Designing a minibinder against a response regulator transcription factor from Pseudomonadota

Target sequence: LTEREHDVLLRVAKGYTLPEIAVQLGLSRQTISDYVKNIYRKLNVSSRAEAALEAQRLGLFRSAASSAAMAR

Starting binder sequence: QQSEPEIIELLRRVFYNLAQEFREDLEEVKKGSKKGKKFKKKIKKIRKQVEQALNNQDYQRILQLADYLDKLLDELEEIVRKRKKKKKH

Computed backbone of the complex, before any changes:
Amino acid sequence: LTEREHDVLLRVAKGYTLPEIAVQLGLSRQTISDYVKNIYRKLNVSSRAEAALEAQRLGLFRSAASSAAMAR
Amino acid sequence: QQSEPEIIELLRRVFYNLAQEFREDLEEVKKGSKKGKKFKKKIKKIRKQVEQALNNQDYQRILQLADYLDKLLDELEEIVRKRKKKKKH
Repeated sequence: LTEREHDVLLRVAKGYTLPEIAVQLGLSRQTISDYVKNIYRKLNVSSRAEAALEAQRLGLFRSAASSAAMAR
Repeated sequence: QQSEPEIIELLRRVFYNLAQEFREDLEEVKKGSKKGKKFKKKIKKIRKQVEQALNNQDYQRILQLADYLDKLLDELEEIVRKRKKKKKH
């Protein structure tokens, strides 16, 4: 996943709506929908619940801290 | 073992989010319309089924219901988008 897609997925899993995520990231709702479609495709899932579950299984929430370390 | 309780909590949160987004979009649909009433009935039924599945820790059923709700939300958002475009014209 791209860094932006990771940001979107984390917020979906935290319980934010797509309009809320759009505001938080300074993007349009359409742009967030496009990211979500790409996330579904890359994770081979078909719903927001499946995407959030897959992120939990892959430990992507824990890698947010690891991603900050790797940004060095 | 830890993953199962965490999965149920995650799915509960996602369903709460979807239900909230659904209610917000439903406010954009004309009150009293056939479509608005139909969507309102469907979300009530799904919410009851989700509560049952959560109580039984039946995450397979929760995922099936989430998929259905996502598809309903896409349908509702398309109606809302069309109404907003008509209003601009």

All structures and binding outcomes here were computed, and none has been checked by experiment.

1. The first trial applied R13L+L18R in the binder's first helix together with D67S in its third. The starting design, which served as the baseline, had no reliable predicted position on the target, so the old residues had no contacts to describe. The variant was predicted to be detrimental to binding. It could not be placed reliably either, leaving no structural explanation, and the mutations were dropped.

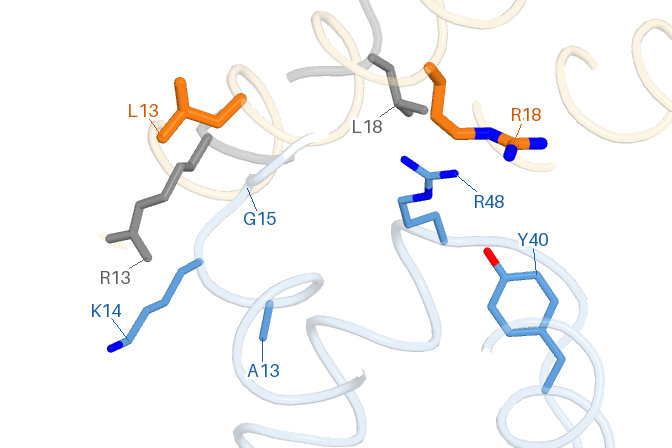
R13L and L18R are shown near target A13, K14, G15, Y40 and R48, with old side chains in gray, new ones in orange and target residues in blue. Only one of the repeated predictions is pictured each time, with dashes for its possible hydrogen bonds; a bond that most other predictions lack is treated as absent in the text.

2. E77Y exchanged a glutamate in the third helix, still without known partners, for an aromatic residue. Following this mutation, the binder was predicted to bind more strongly. It now took up a defined position, with Y77 resting against target R29 and hydrogen bonding to target Q30. A tyrosine offers a flat ring for an arginine to lie on and a hydroxyl for polar partners, which plausibly helped anchor the helix. This variant became the baseline.

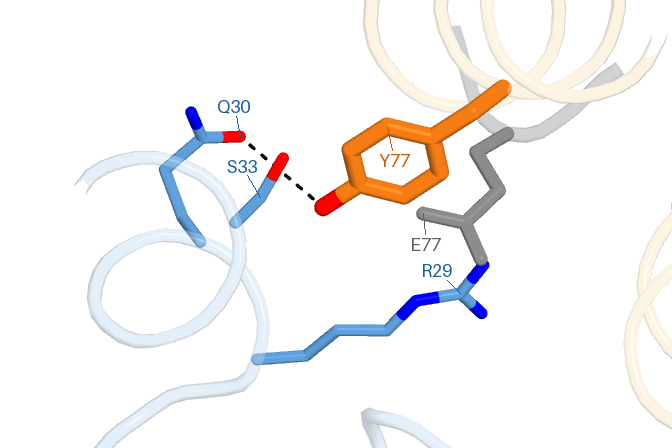
E77Y is shown with target R29, Q30 and S33.

3. E21F replaced a glutamate in the first helix that lay against target T17, L18 and P19, hydrogen bonded to the backbone of target L18, and formed salt bridges with target R29 and R48. In a word, the prediction was worse, and by a wide margin. The binder no longer had a dependable docking position. Phenylalanine can neither accept a backbone hydrogen bond nor balance two arginines, so its bulk probably filled a site that needed polar atoms. E21 stayed.

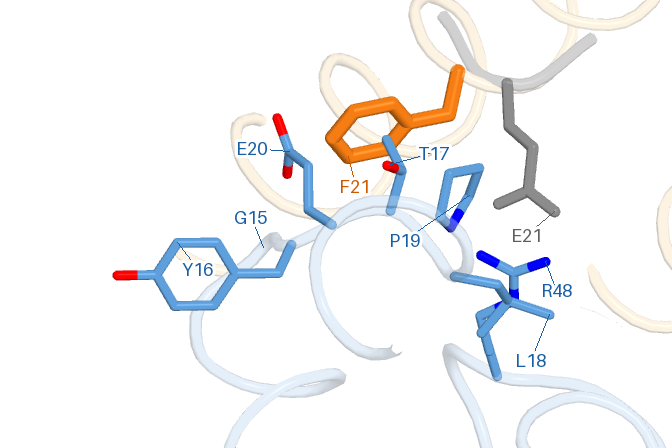
E21F, overlaid on the earlier design's pose, is shown with target T17, L18, P19 and R48.

4. R13M altered a first-helix arginine that touched target K14 and G15. Against the baseline, the predicted binding outcome was a wash. Methionine kept only the contact with target G15, which suggested that the positive charge at this position contributed little. The mutation was not carried forward.

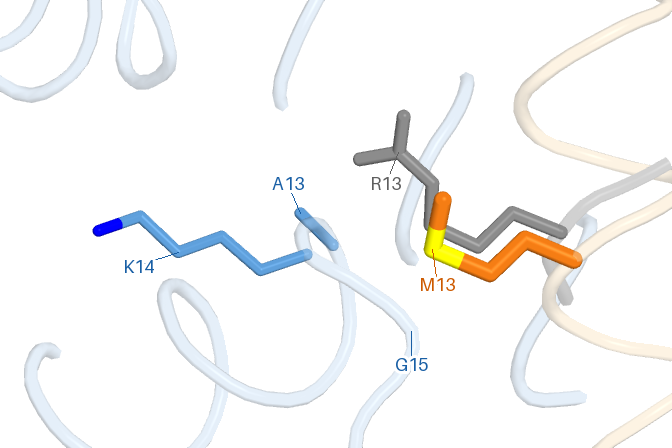
R13M is shown with target A13, K14 and G15.

5. Q1S+Q2P+I7R remodelled the binder's N-terminal end. Q1 had no lasting contact, Q2 touched and hydrogen bonded to target Q56, and I7 in the first helix leaned on target L53. By the model's reckoning, the variant was a stronger binder than the baseline. S1 remained free, P2 still touched target Q56 without the hydrogen bond, and R7 still met target L53, as the hydrocarbon stem of an arginine can. These contacts did not explain the gain, although proline may have stiffened the terminus. All three mutations entered the baseline.

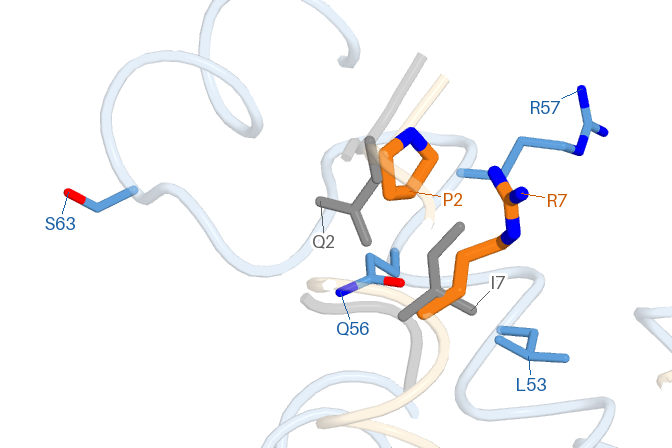
I7R and Q2P are shown with target L53, Q56 and R57.

6. E6K+R13A+E21R changed three charges along the first helix. E6 only grazed target Q56, R13 hydrogen bonded to the backbone of target A13, and E21 held its backbone hydrogen bond and both salt bridges. The computed verdict was strongly detrimental. No convincing arrangement of the complex remained. The likeliest cause was E21R, which would bring a positive charge between target R29 and R48, though the trial did not separate the mutations. The baseline was unchanged.

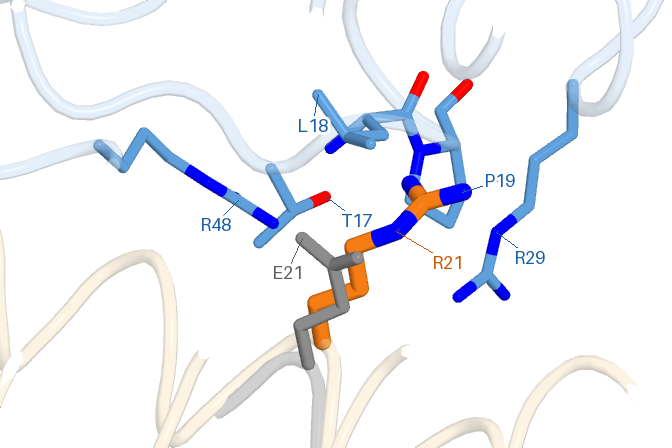
E21R, overlaid on the earlier design's pose, is shown with target T17, L18, P19, R29 and R48.

7. S1N+R7I+V14A combined a terminal change, a return to isoleucine at position 7 and a smaller residue in the middle of the first helix. S1 had no steady partner, R7 touched target L53, and V14 sat against target R48 and A49. With these mutations, the binder was expected to bind far more weakly. Its placement became uncertain. Since isoleucine at position 7 had been compatible with docking earlier, suspicion fell mainly on V14A, which removed two methyl groups from a packed position. The set was discarded.

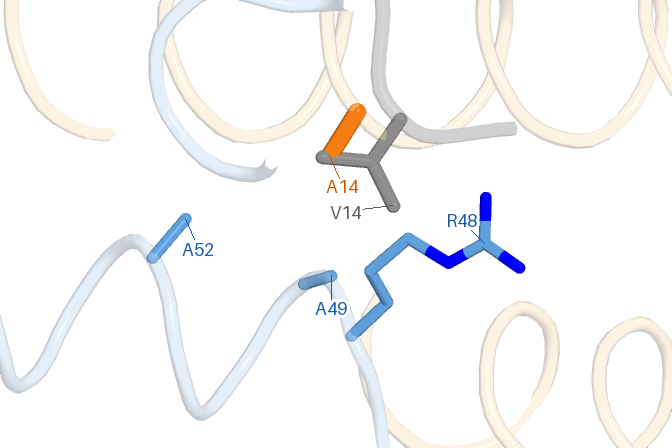
V14A is shown with target R48, A49 and A52.

8. V14G+L63A+Y77F trimmed side chains on both contacting helices. V14 met target R48 and A49, L63 in the third helix touched target E50, and Y77 lay on target R29 while hydrogen bonding to the side chain and backbone of target Q30. The short summary of the prediction was much worse. Again the binder could not be positioned with confidence. Two nonpolar side chains and a hydroxyl had gone at once, and glycine also tends to weaken a helix. The result fitted a need for bulk at position 14 without proving it, and none of the mutations was kept.

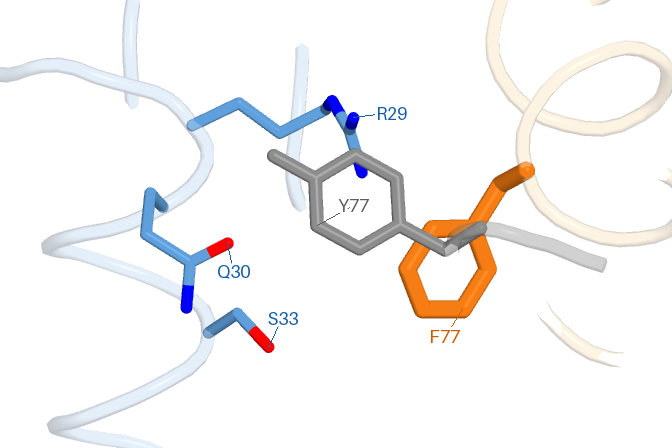
Y77F is shown with target R29, Q30 and S33.

9. E21T put a short polar residue in place of the glutamate that joined the backbone of target L18 to target R29 and R48. Relative to the baseline, the predicted outcome was a loss. The binder shifted, and T21 touched target T17 and hydrogen bonded to target E20 instead. Binder D25 also lost its salt bridge with target R29, and binder V14 left target A49, although a few new contacts formed elsewhere. Threonine was probably too short to reach the original partners, so polarity alone did not suffice. E21 was retained.

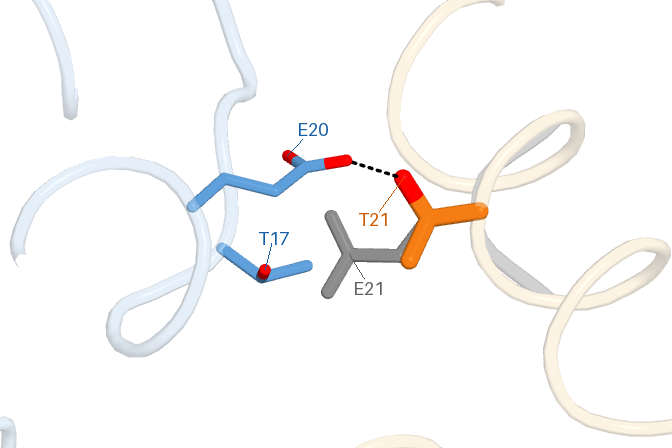
E21T is shown with target T17 and E20, with the old binder overlaid on the new pose.

10. R13A+N17G+E21Q changed three residues on one side of the first helix. R13 hydrogen bonded to the backbone of target A13, N17 did the same with target G15, and E21 had its usual network. The model judged this variant about as good a binder as the baseline. A13 of the binder touched target K14, and G17 only brushed target G15 and T17. Q21 preserved the packing and the bond to the backbone of target L18, and hydrogen bonded to target R48, while binder D70 gained a salt bridge with that arginine. Glutamate's length and hydrogen bonding thus seemed more important than its charge, though the other changes may have compensated. The baseline stood.

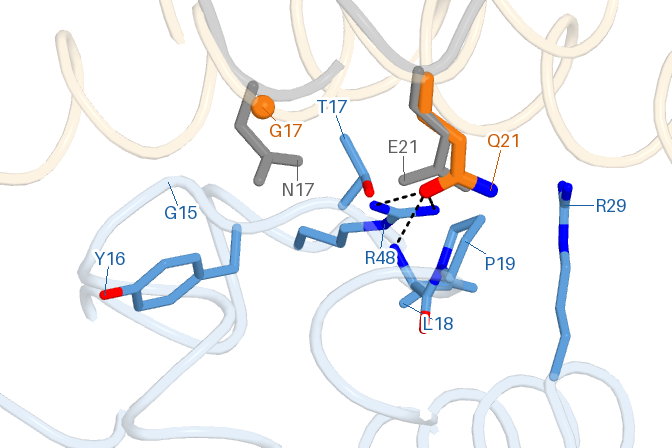
E21Q and N17G are shown with target G15, T17, L18, P19, R29 and R48.

11. Q20K placed a positive charge on the first helix, where the glutamine had made only glancing contact with target E20. The variant was predicted to be beneficial for binding. K20 formed a salt bridge with target E20 and lay against target T17, so a long cationic side chain appeared to suit this acidic spot. The gain came even though binder L63 lost contact with target E50 and binder D67 moved close to that like-charged residue. Q20K joined the baseline.

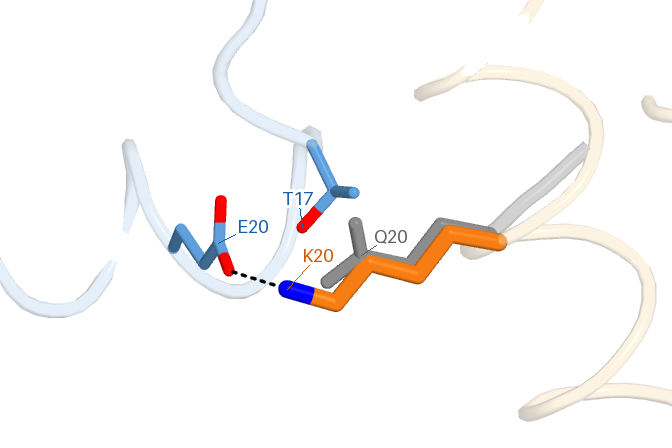
Q20K is shown with target T17 and E20.

12. L10F+R13L+A66L introduced nonpolar side chains on the first and third helices. L10 nestled among target A13, A52, L53 and Q56, R13 touched target G15, and A66 skimmed target S47 and A49. After these mutations, modelled binding was weaker. F10 kept the leucine's partners and added target F61, L13 touched target G15, and L66 met target A49. However, binder V14 lost target R48, and binder D70 gave up contacts with target Y40 and the backbone of target R48, while gaining a salt bridge to that arginine and leaving binder D67 bonded to target S47. The added bulk may have disturbed the fit nearby. The mutations were set aside.

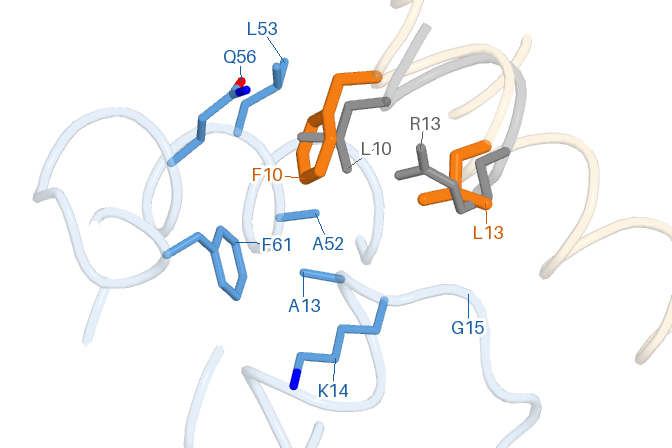
L10F and R13L are shown with target A13, G15, A52, L53, Q56 and F61.

13. K40R+D67N+K85A changed one residue in the second helix and two in the third. K40 and K85 had no persistent target contacts, while D67 hydrogen bonded to target S46 and sat near the negative charge of target E50. Put in one word, the prediction was better. N67 hydrogen bonded to target S47 and E50, whereas R40 and A85 stayed clear of the target. Replacing an acid with an amide of similar size probably turned a repulsion into an attraction, although D67N was not tested alone. Elsewhere, binder N17 gained a hydrogen bond to target R48 and binder D70 lost touch with target Y40. All three mutations were carried forward.

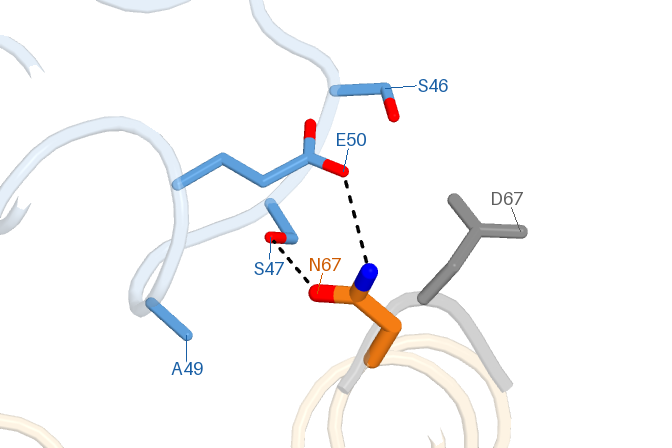
D67N is shown with target S46, S47, A49 and E50.

14. N17G+Y59V+D70E shortened two side chains and lengthened a third. N17 hydrogen bonded to target R48 and to the backbone of target G15 and Y16. In the third helix, Y59 touched target L53 and D70 touched target S47. Compared with the baseline, the computed binding outcome was a large gain. G17 made only faint contacts and V59 had no steady ones, but E70 hydrogen bonded to target Y40 and the backbone of target R48, and formed a salt bridge with that arginine. Binder L63 also settled against target A49 and E50, while binder Y77 lost its hydrogen bond to target Q30. Glutamate's extra methylene plausibly let one carboxylate reach all its partners together, though the smaller residues may have eased the fit too. The whole set became the baseline.

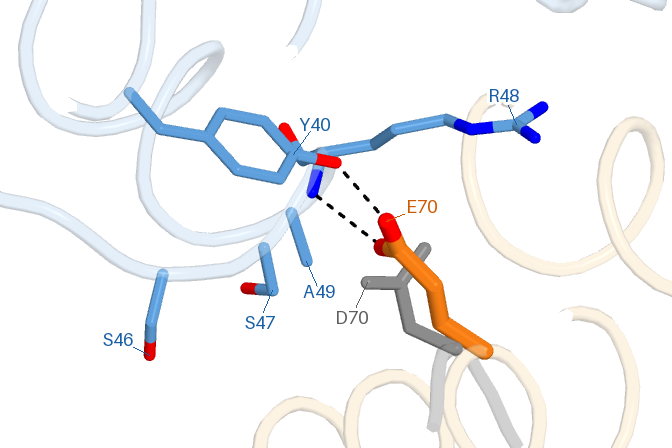
D70E is shown with target Y40, S47 and R48.

15. E21P substituted proline for the glutamate that still bound target R29, R48 and the backbone of target L18. In the model's estimate, the variant was a far weaker binder than the baseline. P21 touched only target T17, and the salt bridge between binder D25 and target R29 disappeared as well. Proline has no polar side chain to replace those bonds and probably also strained the helix. It was not adopted.

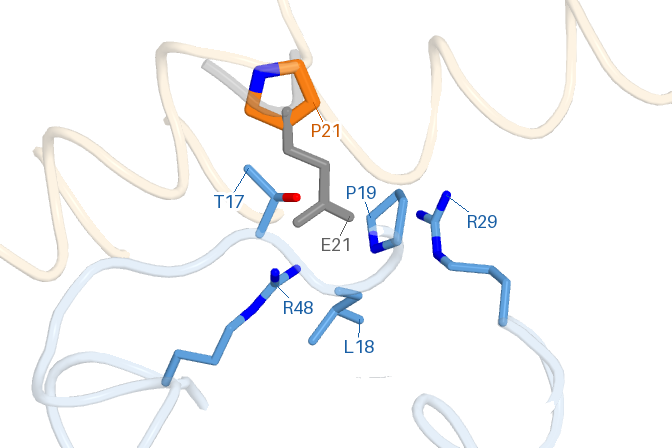
E21P is shown with target T17, L18, P19, R29 and R48.

16. L10V+R13A+E78A reduced three side chains. L10 touched target A13, A52, L53 and Q56, R13 met target K14 and the backbone of target A13, and E78 in the third helix had no regular partner. The computed effect on binding was inconsequential. V10 kept target A52 and Q56, the alanine at position 13 made only slight contacts, and A78 stayed free. The backbone of binder E6 gained a hydrogen bond to target Q56. Position 10 apparently tolerated a smaller nonpolar residue in this combination, and R13 again seemed dispensable. The baseline remained in place.

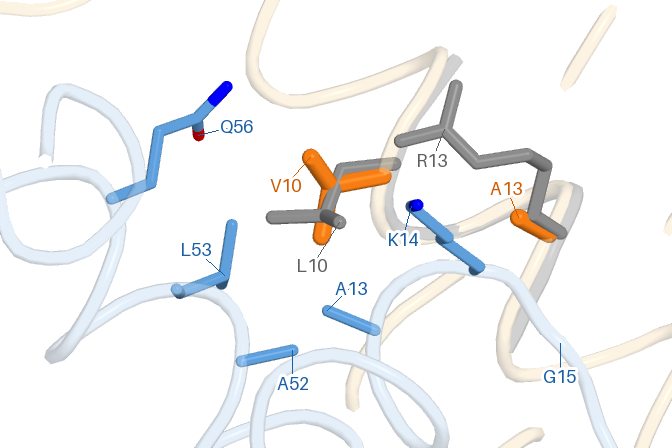
L10V and R13A are shown with target A13, K14, G15, A52, L53 and Q56.

17. L11F+A66I+E70Y enlarged one residue in the first helix and two in the third. L11 lay against target A49 and L53, A66 just reached target A49, and E70 engaged target Y40, S47 and R48. Following these mutations, predicted binding was much weaker. The model found no trustworthy placement for the binder. Tyrosine could not reproduce the salt bridge of E70, and two larger side chains may have crowded target A49, but their separate effects were unknown. The mutations were rejected.

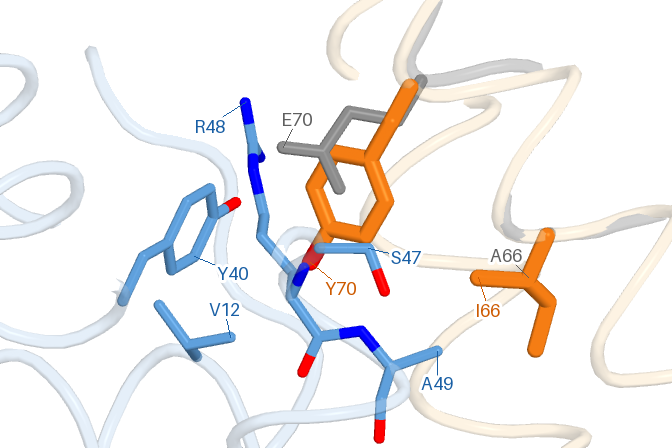
E70Y and A66I, overlaid on the earlier design's pose, are shown with target Y40, S47, R48 and A49.

The best design overall came from trial 14 and carried Q1S+Q2P+I7R+N17G+Q20K+K40R+Y59V+D67N+D70E+E77Y+K85A. It was predicted to bind far better than the starting design, through a confidently modelled interface.

Final binder sequence: SPSEPERIELLRRVFYGLAKEFREDLEEVKKGSKKGKKFRKKIKKIRKQVEQALNNQDVQRILQLANYLEKLLDELYEIVRKRKAKKKH

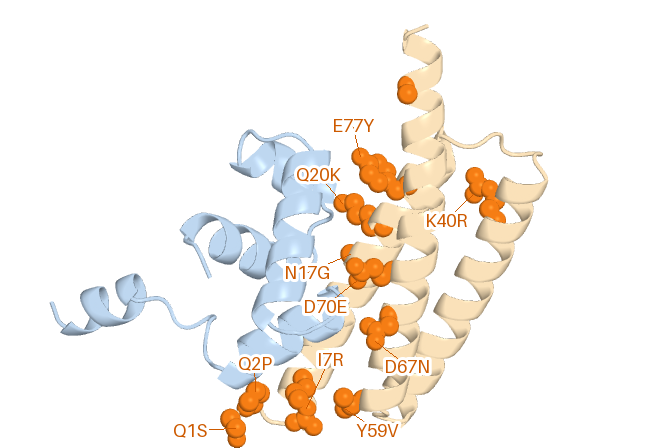
The final complex is shown with the target in pale blue, the binder in pale orange and the side chains that differ from the start as orange spheres.

For this target, the predictions favored a binder whose first and third helices both engage target R48. Binder E21 reached target R29, R48 and the backbone of target L18, while binder E70 reached target Y40 and R48. Position 21 called for a long polar side chain, with glutamine tolerated in one combination. Around these anchors, the predictions favored lysine at binder position 20 opposite target E20, a neutral amide at 67 beside target E50, and tyrosine at 77 against target R29, which binder D25 also bound.

Medium-sized nonpolar residues at binder positions 10, 11, 14 and 63 covered the patch around target A49, A52 and L53, while position 13 appeared flexible in its requirements. The clearest choices to avoid were phenylalanine, threonine and proline at position 21. On the less certain evidence of combined mutations, the predictions also disfavored a positive charge at 21, shrinking V14, keeping an acid next to target E50, placing tyrosine at 70, and adding bulk at 10, 11 or 66.